# Substitutions in a nanobody against cytochrome c6

The target was cytochrome c6 from an unclassified Moorena, possibly a single domain of the protein.

Target sequence: MDPAALAKSAQVFAGNCASCHAGGKNLINAQKTLKKDALEKYGMYSKDKIVYQITNGKPPMPAFKGRLKPDVITALADYVLYQADNGWQ

Starting nanobody, numbered sequentially along the chain: QVQLVESGGGLVQAGGSLRLSCAASGYISSAFFVGWFRQAPGKEREGVAAMQVSDGYILYADSVKGRFTISRDKGKNTVYLQMDSLKPEDTATYYCAAFEFSPDYKIKAHWGQGTQVTVSS

Predicted complex (target, then binder):
């Protein structure tokens, strides 16, 4: 991920996701984190699946379709995978 | 703007019960999610019980399933947490929270000040 794309995605993540997912955690469902081992365990270590879940939601996670543009959702999925690969630094 | 105030905490013997209340000023129905969270000293805040406002879908932490019940009154300005079969491990400050989308599509979290629950053996 180039530095500018990373910085922008971090900003979007901070505004839209970090209320529940700060540091790759899951405040609401503590076992289903965004850390690599949890993503692998729950079958979510996949860009397409992360894009689908951000778009459509999964209770209690809200849907972001219509709130975030599709290219922004795709960039968030890349950001989540990048951070999972790097330990959420 | 939502303001949240918890009440109902206290000291209770193991095996006992408490009922927490969270009163909201303003429309809690503008939130997509309301829930109860807890934080013990030296630990991170964790979700205890959560309710999706639109359809009433409920999620509990595994550690409290079967013992705690989240509910909301029909006016939807008060959220409750009924805590039964309490254990010393449930000792924490309990917070209610409401999550809403702000006008710029960011998520805004509203937190109460917390109420202390202490479970003695």
């Amino acid at each position: 991920m180039d530095p500018a794309a990373l910085a922008k995605s971090a900003q979007v993540f901070a505004g839209n996701c970090a209320s529940c997912h700060a540091g790759g955690k899951n405040l609401i469902n503590a076992q289903k984190t965004l850390k690599k081992d949890a993503l692998e365990k729950y079958g979510m270590y996949s860009k397409d699946k992360i894009v689908y879940q951000i778009t459509n939601g999964k209770p209690p996670m809200p849907a972001f379709k219509g709130r975030l543009k599709p290219d922004v959702i795709t960039a968030l999925a890349d950001y989540v995978l990048y951070q999972a690969d790097n330990g959420w630094q | 703007q939502v303001q949240l105030v918890e009440s109902g905490g206290g000291l209770v013997q193991a095996g006992g019960s408490l009922r927490l209340s969270c009163a909201a000023s303003g429309y809690i129905s503008s939130a997509f999610f309301v829930g109860w969270f807890r934080q013990a000293p030296g630990k991170e805040r964790e979700g205890v019980a959560a309710m999706q406002v639109s359809d009433g879908y409920i999620l509990y932490a595994d550690s409290v399933k079967g013992r705690f019940t989240i509910s909301r009154d029909k006016g939807k300005n008060t959220v409750y947490l009924q805590m039964d079969s309490l254990k010393p491990e449930d000792t924490a400050t309990y917070y209610c929270a409401a999550f809403e989308f702000s006008p710029d599509y960011k998520i805004k979290a509203h937190w109460g000040q917390g109420t202390q629950v202490t479970v003695s053996s």

All structures and outcomes here were computed by a structure prediction model, and none was measured in a laboratory.

## Y105D + K106R + I107V

The first candidate changed three neighboring residues in the binder's CDR3. The starting nanobody could not be placed reliably on the target, so Y105, K106 and I107 had no assignable partners.

Predicted binding improved, and the candidate became the parent sequence, the running best against which the next candidate was compared. D105 formed a salt bridge with target R67, and R106 lay against target G15. V107 made a backbone-to-backbone hydrogen bond with G15 while its side chain met target N16 and F64. An acid facing an arginine and a compact hydrophobic group beside a phenylalanine are both plausible sources of the gain, but the three substitutions were not tested apart.

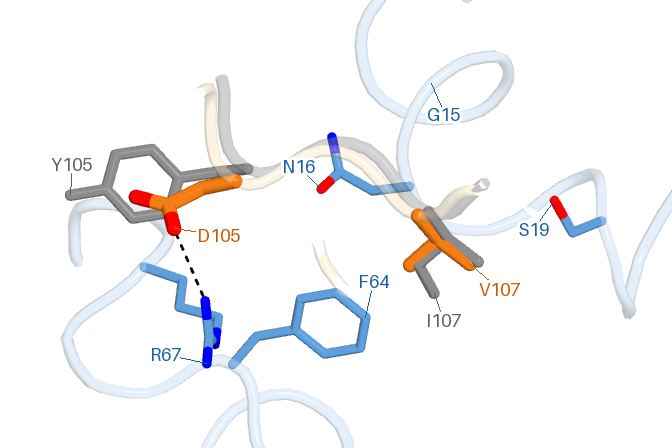
I107V and Y105D near target G15, N16, F64 and R67, with old side chains in gray, new ones in orange and target residues in blue. Only one of the repeated predictions is pictured each time, with dashes for its possible hydrogen bonds; the text counts only contacts that most of the models share.

## F101I

Binder F101, also in CDR3, rested against target P62, F64 and R67. Isoleucine kept the position hydrophobic but replaced the flat ring with a smaller, branched group.

The candidate ranked far worse and was discarded. The model no longer found a dependable binding mode. Aromatic faces pair well with proline rings, other aromatics and arginine side chains, so this patch probably required a shape that isoleucine could not supply.

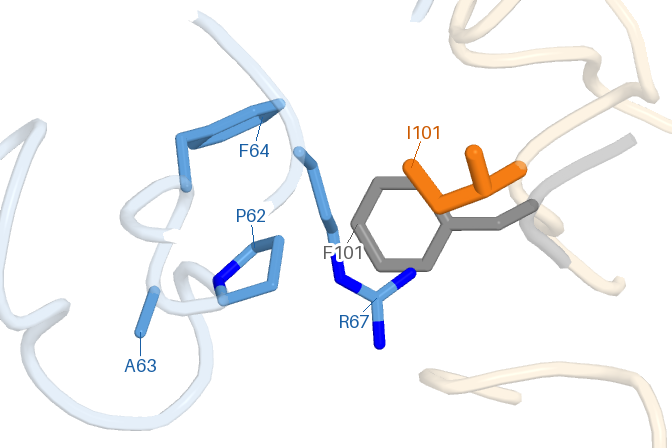
F101I beside target P62, A63, F64 and R67.

## F32Y

In the binder's CDR1, F32 touched target P62. Tyrosine added only a hydroxyl group at the tip of the ring.

Computed binding went down sharply, and F32 was retained. With the nanobody's placement now uncertain, there were no new contacts to inspect. The hydroxyl may have lacked room or a hydrogen-bonding partner, although the earlier contact with P62 could not establish either explanation.

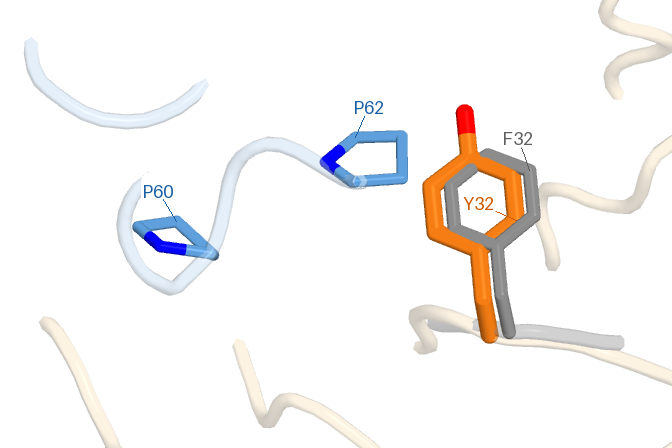
F32Y next to target P60 and P62.

## F32Y + F101M

This candidate altered two binder rings that shared target P62: F32, and F101, which also reached target F64 and R67. Methionine offered a flexible, nonaromatic side chain at 101.

It ranked far below the parent sequence, gave no trustworthy complex and was dropped. Because F32Y alone had already done comparable damage, the result said little about methionine, except that it did not rescue the tyrosine.

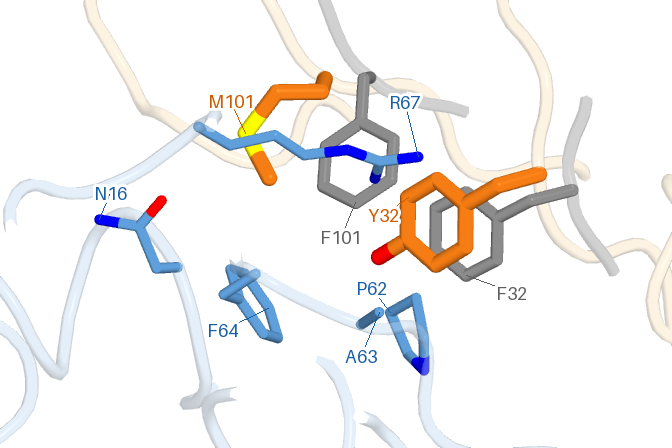
F101M and F32Y with target N16, P62, A63, F64 and R67.

## F32P + Q52H + Y57R

Binder F32 contacted target P62, while Q52 and Y57 in CDR2 both leaned on target P59. All three residues therefore faced the same proline-rich target loop.

Predicted binding was greatly reduced, and none of the substitutions was kept. No well-defined interface remained. The loss of two aromatic rings facing prolines was a plausible cause, as was the backbone constraint imposed by P32, but the effects could not be separated.

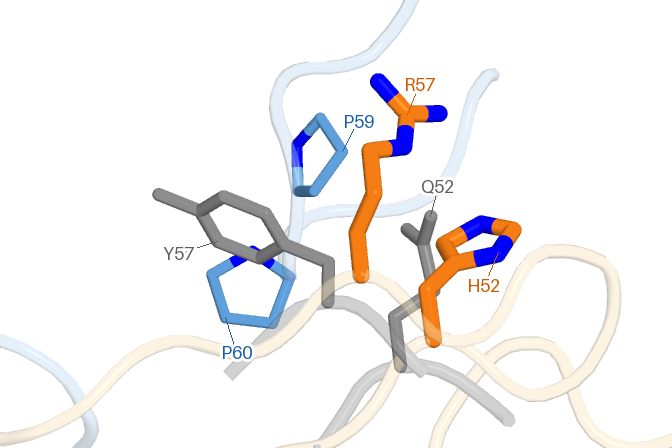
Y57R and Q52H near target P59 and P60.

## F101W

Here the binder phenylalanine lying against target P62, F64 and R67 was exchanged for tryptophan, which has a larger, fused ring system.

The candidate ranked better and became the parent sequence. W101 kept the same partners, so its broader face probably covered the existing patch more fully. Together with F101I, this suggested a preference for a wide aromatic surface over hydrophobicity alone.

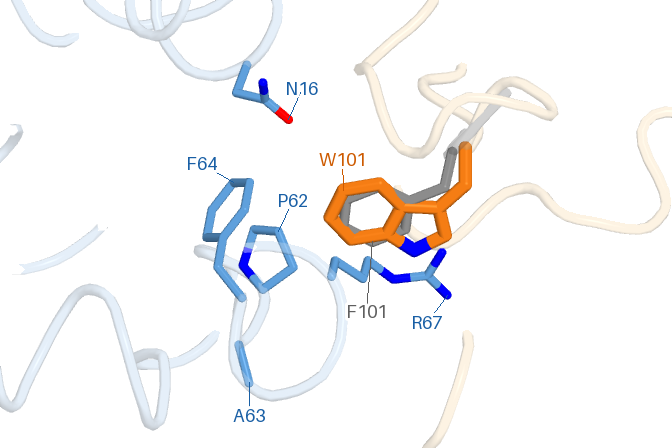
F101W among target N16, P62, A63, F64 and R67.

## S29D + S30G + G56D

Binder S29 and S30 in CDR1 and G56 in CDR2 had no consistent contact with the target. The substitutions added two negative charges and moved a glycine from one loop to the other.

Computed binding went down, so the parent sequence stood. The new residues also stayed clear of the target, although binder framework residue E44 gained a contact with target K25. The contacts did not explain the decline; altered loop flexibility or charge was a possibility.

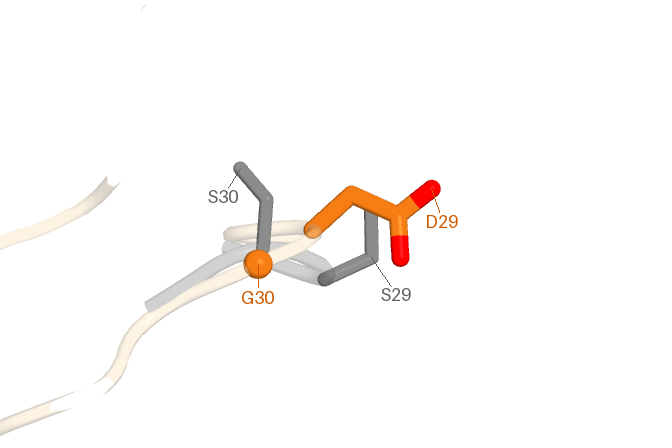
S29D and S30G, with no target residue close enough to be drawn.

## F33L + G56D

Binder F33 in CDR1 sat against target I28 and P60, whereas G56 had no regular partner. Leucine made position 33 smaller while keeping it nonpolar.

Predicted binding improved greatly, and both substitutions were carried forward. L33 still touched I28 and P60, D56 made no lasting contact, and binder F99 in CDR3 newly reached target I28. A slimmer residue at 33 may have let the two binder loops close around that isoleucine. This made F33L the more obvious explanation, but an indirect contribution from G56D was not excluded.

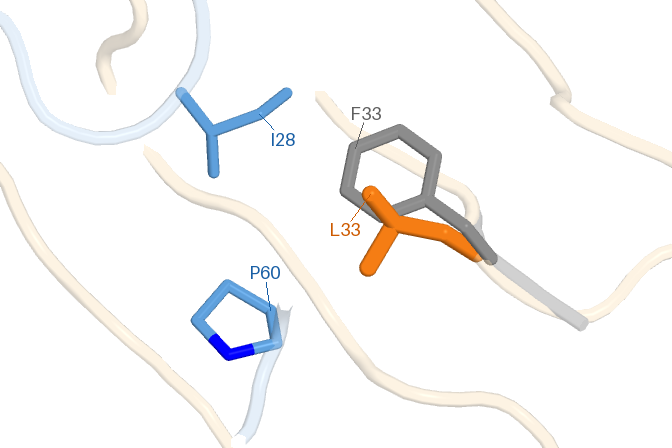
F33L against target I28 and P60.

## F99A + R106Y

Binder F99 now spanned target S19, C20 and I28, and binder R106 adjoined target G15. The candidate cut the first down to a methyl group and made the second aromatic.

The pair ranked much worse and was set aside. A99 lost steady contact with the target, while Y106 still met G15. Binder D105 also lost a backbone hydrogen bond to target N16. The space vacated by the F99 ring was the likeliest problem, though R106Y could have disturbed the neighboring backbone.

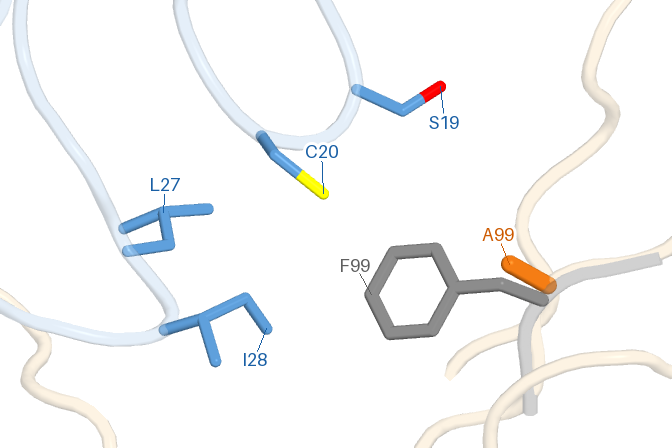
F99A facing target S19, C20, L27 and I28.

## L33P

Binder L33, in contact with target I28 and P60, was replaced by proline, which is nonpolar but has a short reach and no backbone NH.

Computed binding fell steeply, and leucine stayed. The model could not settle on a position for the nanobody. Proline probably failed to fill the space leucine had occupied, and it may also have distorted the end of CDR1.

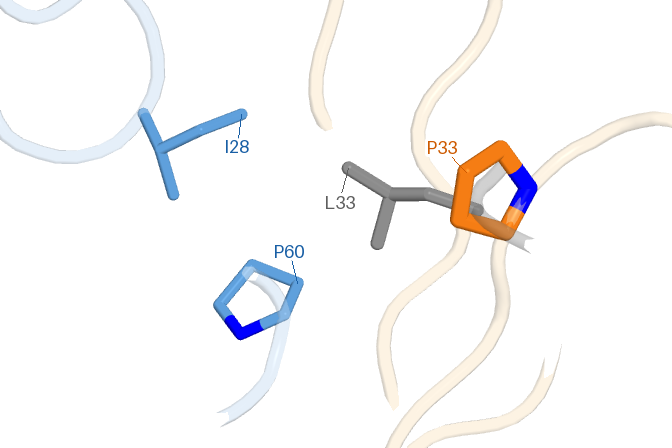
L33P beside target I28 and P60.

## Q52I + V107H + A109S

Binder Q52 touched target P59. In CDR3, V107 hydrogen-bonded to the backbone of target G15 and met N16 and F64, while A109 only grazed target S19.

This candidate ranked far worse and was not kept. Its binding mode was too uncertain to interpret. A larger, polar histidine may have fitted poorly where valine had lain against the target helix, but either of the other substitutions could have contributed.

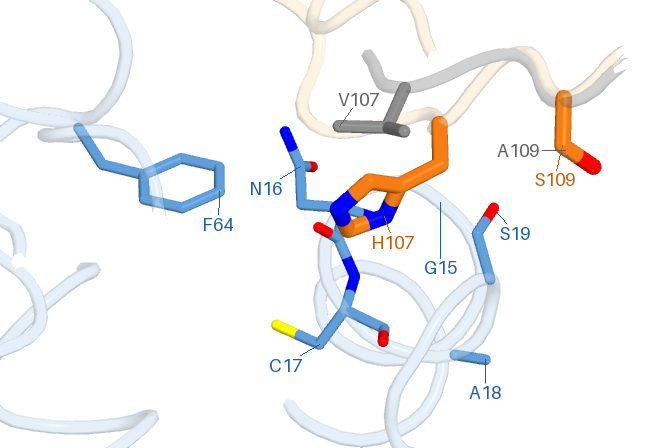
V107H and A109S, laid onto the parent sequence's pose, near target G15, N16, S19 and F64.

## Y57I

The ring of binder Y57 in CDR2 lay against target P59. Isoleucine presented a smaller, aliphatic surface with no hydroxyl.

Predicted binding was much reduced, and tyrosine was retained. I57 still touched P59, but binder F99 lost its contact with target I28. Keeping a local partner was evidently not enough: the tyrosine ring may have matched the proline better and helped hold the whole nanobody at a favorable angle.

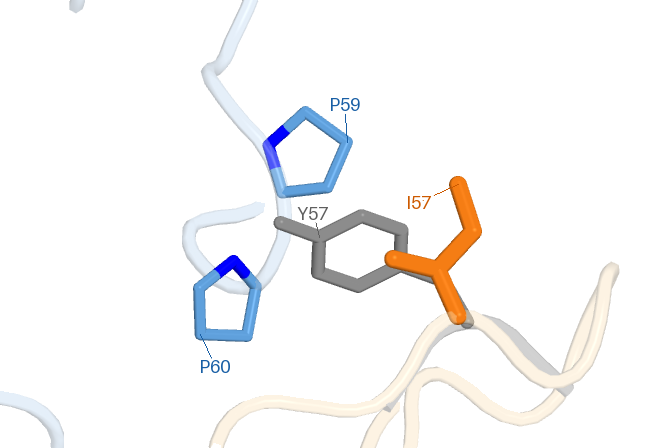
Y57I near target P59 and P60.

## L33G + F99Y + A109T

Binder L33 touched target I28 and P60, and F99 touched target S19, C20 and I28. Binder A109 made only glancing contact with S19.

The candidate ranked far behind the parent sequence and was discarded, with no reliable complex predicted. Removing the side chain at 33 and adding a hydroxyl at 99 probably disrupted the nonpolar cluster around target I28, although no single substitution could be blamed.

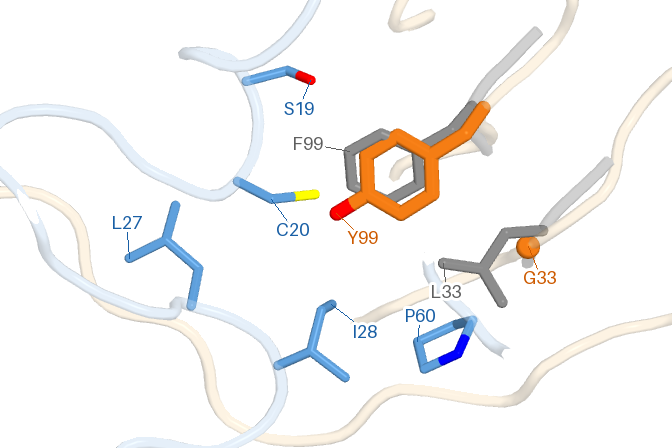
F99Y and L33G around target S19, C20, L27, I28 and P60.

## L59W + V107L

Both substitutions enlarged a hydrophobic binder residue. L59 in CDR2 contacted target N29 and P60, and V107 lay against target N16 and F64 while bonding to the G15 backbone.

Computed binding went down, and neither was carried forward. W59 met I28 and N29 but no longer P60. L107 preserved the hydrogen bond and the N16 contact but lost F64. Elsewhere, binder L33 and F99 both lost target I28, and F99 also lost S19. The added bulk at one or both positions may have pushed the surfaces out of alignment.

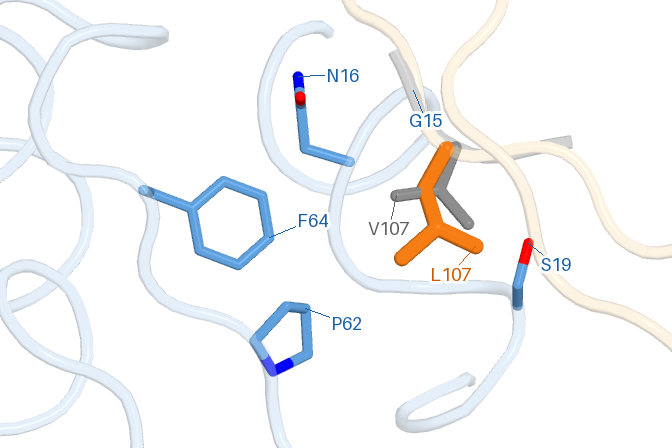
V107L with target G15, N16, S19, P62 and F64.

## A31V + Q52T

Binder A31 in CDR1 had no persistent target partner, and Q52 in CDR2 touched target P59. Both replacements were short side chains branched at the beta carbon.

Predicted binding improved, making this the new parent sequence. V31 remained out of contact, while T52 met target P60 instead of P59. The compact threonine may have fitted the proline-rich loop more closely, though an effect of V31 on the shape of CDR1 was also possible.

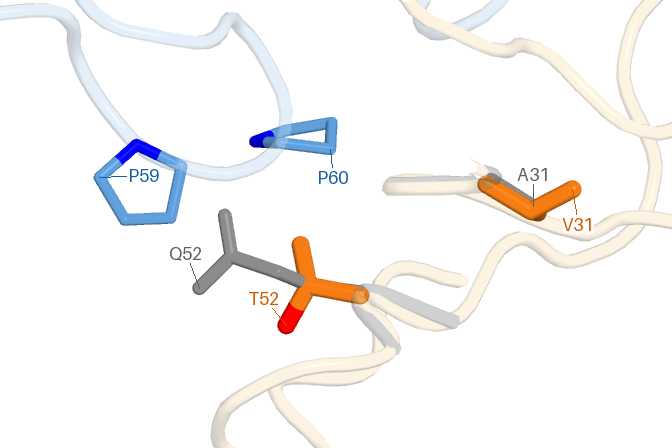
Q52T and A31V near target P59 and P60.

## L33Q

Glutamine replaced binder L33, putting a polar amide of broadly similar size where leucine had met target I28 and P60.

The candidate ranked far worse, so L33 remained. Q33 formed a hydrogen bond to the backbone of P60, but leucine's nonpolar contacts were gone. An amide gives up favorable interactions with water on entering an interface, and the new bond probably did not repay both that cost and the lost packing.

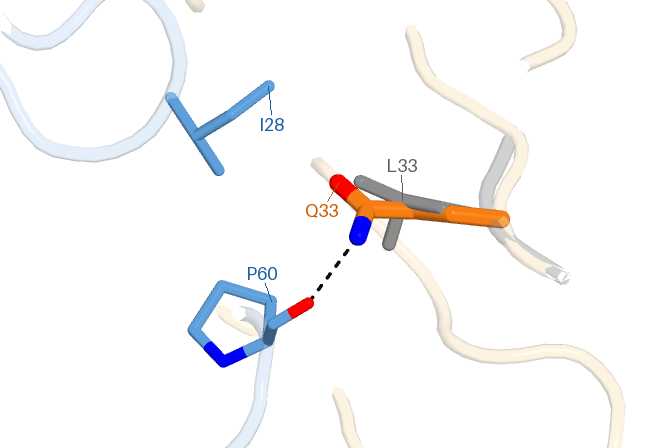
L33Q alongside target I28 and P60.

## S29D + S30G

These two CDR1 substitutions were now applied to a parent sequence that already carried D56. Neither binder serine made sustained contact with the target.

Computed binding went down, and the serines were kept. D29 and G30 found no partners, though binder V107 gained a backbone hydrogen bond to target S19. The contacts again offered no explanation. Since the pair had now accompanied a decline in two backgrounds, an indirect effect on CDR1 seemed plausible.

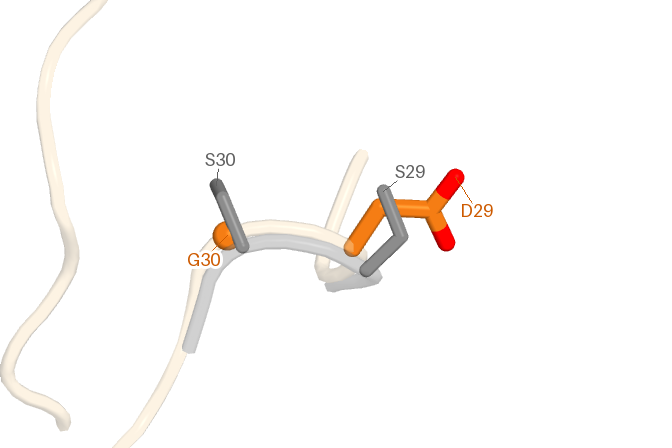
S29D and S30G, shown without target residues because none is near enough.

## The design with A31V + F33L + Q52T + G56D + F101W + Y105D + K106R + I107V

The best design overall carried these eight substitutions. It ranked far better than the starting nanobody, and its interface was predicted with confidence.

Final sequence: QVQLVESGGGLVQAGGSLRLSCAASGYISSVFLVGWFRQAPGKEREGVAAMTVSDDYILYADSVKGRFTISRDKGKNTVYLQMDSLKPEDTATYYCAAFEWSPDDRVKAHWGQGTQVTVSS

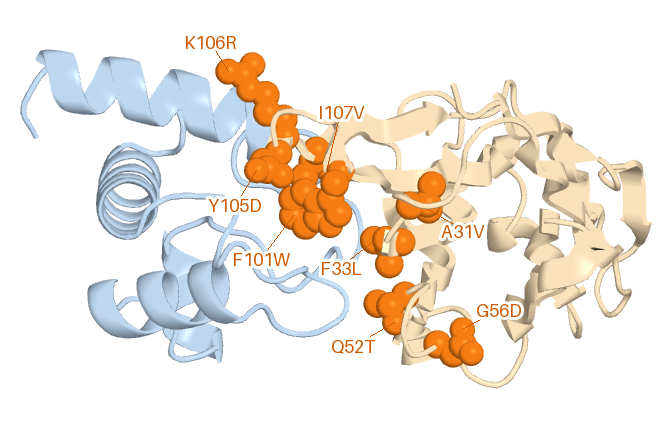
The whole final complex, with the target in pale blue, the binder in pale orange and side chains that differ from the start as orange spheres.

## What the target wanted from a binder

The predictions favored aromatic rings against the target's proline-rich loop. Binder W101 covered target P62, F64 and R67, and ranked above phenylalanine and far above isoleucine. Binder F32 met P62 and did not tolerate an added hydroxyl, while Y57 met P59 and was much preferred to isoleucine. The smaller T52 and L59 lay against target P60.

Around target I28, the predictions favored closely fitted nonpolar side chains: leucine at binder position 33 and phenylalanine at 99, which also reached target S19 and C20. At the target's G15 and N16, the preferred CDR3 segment combined backbone hydrogen bonds from D105 and V107 with the packing of R106 and a compact valine. The acid at 105 also paired with target R67.

The binder's framework completed the modelled interface. F37, R45 and W111 surrounded target L27, and G47 bonded to its backbone. Binder E44 formed a salt bridge with target K25, and D62 a hydrogen bond with target Q31. These positions were never varied, so their preferences remained untested.

The predictions argued against giving up the rings at 57 and 101, adding a hydroxyl at 32, and placing proline or a polar amide at 33. Shrinking 99, enlarging 59 or 107, and replacing the serines at 29 and 30 were also disfavored, though only in combinations. Throughout, a well-matched surface appeared to matter more for predicted binding than an extra hydrogen bond.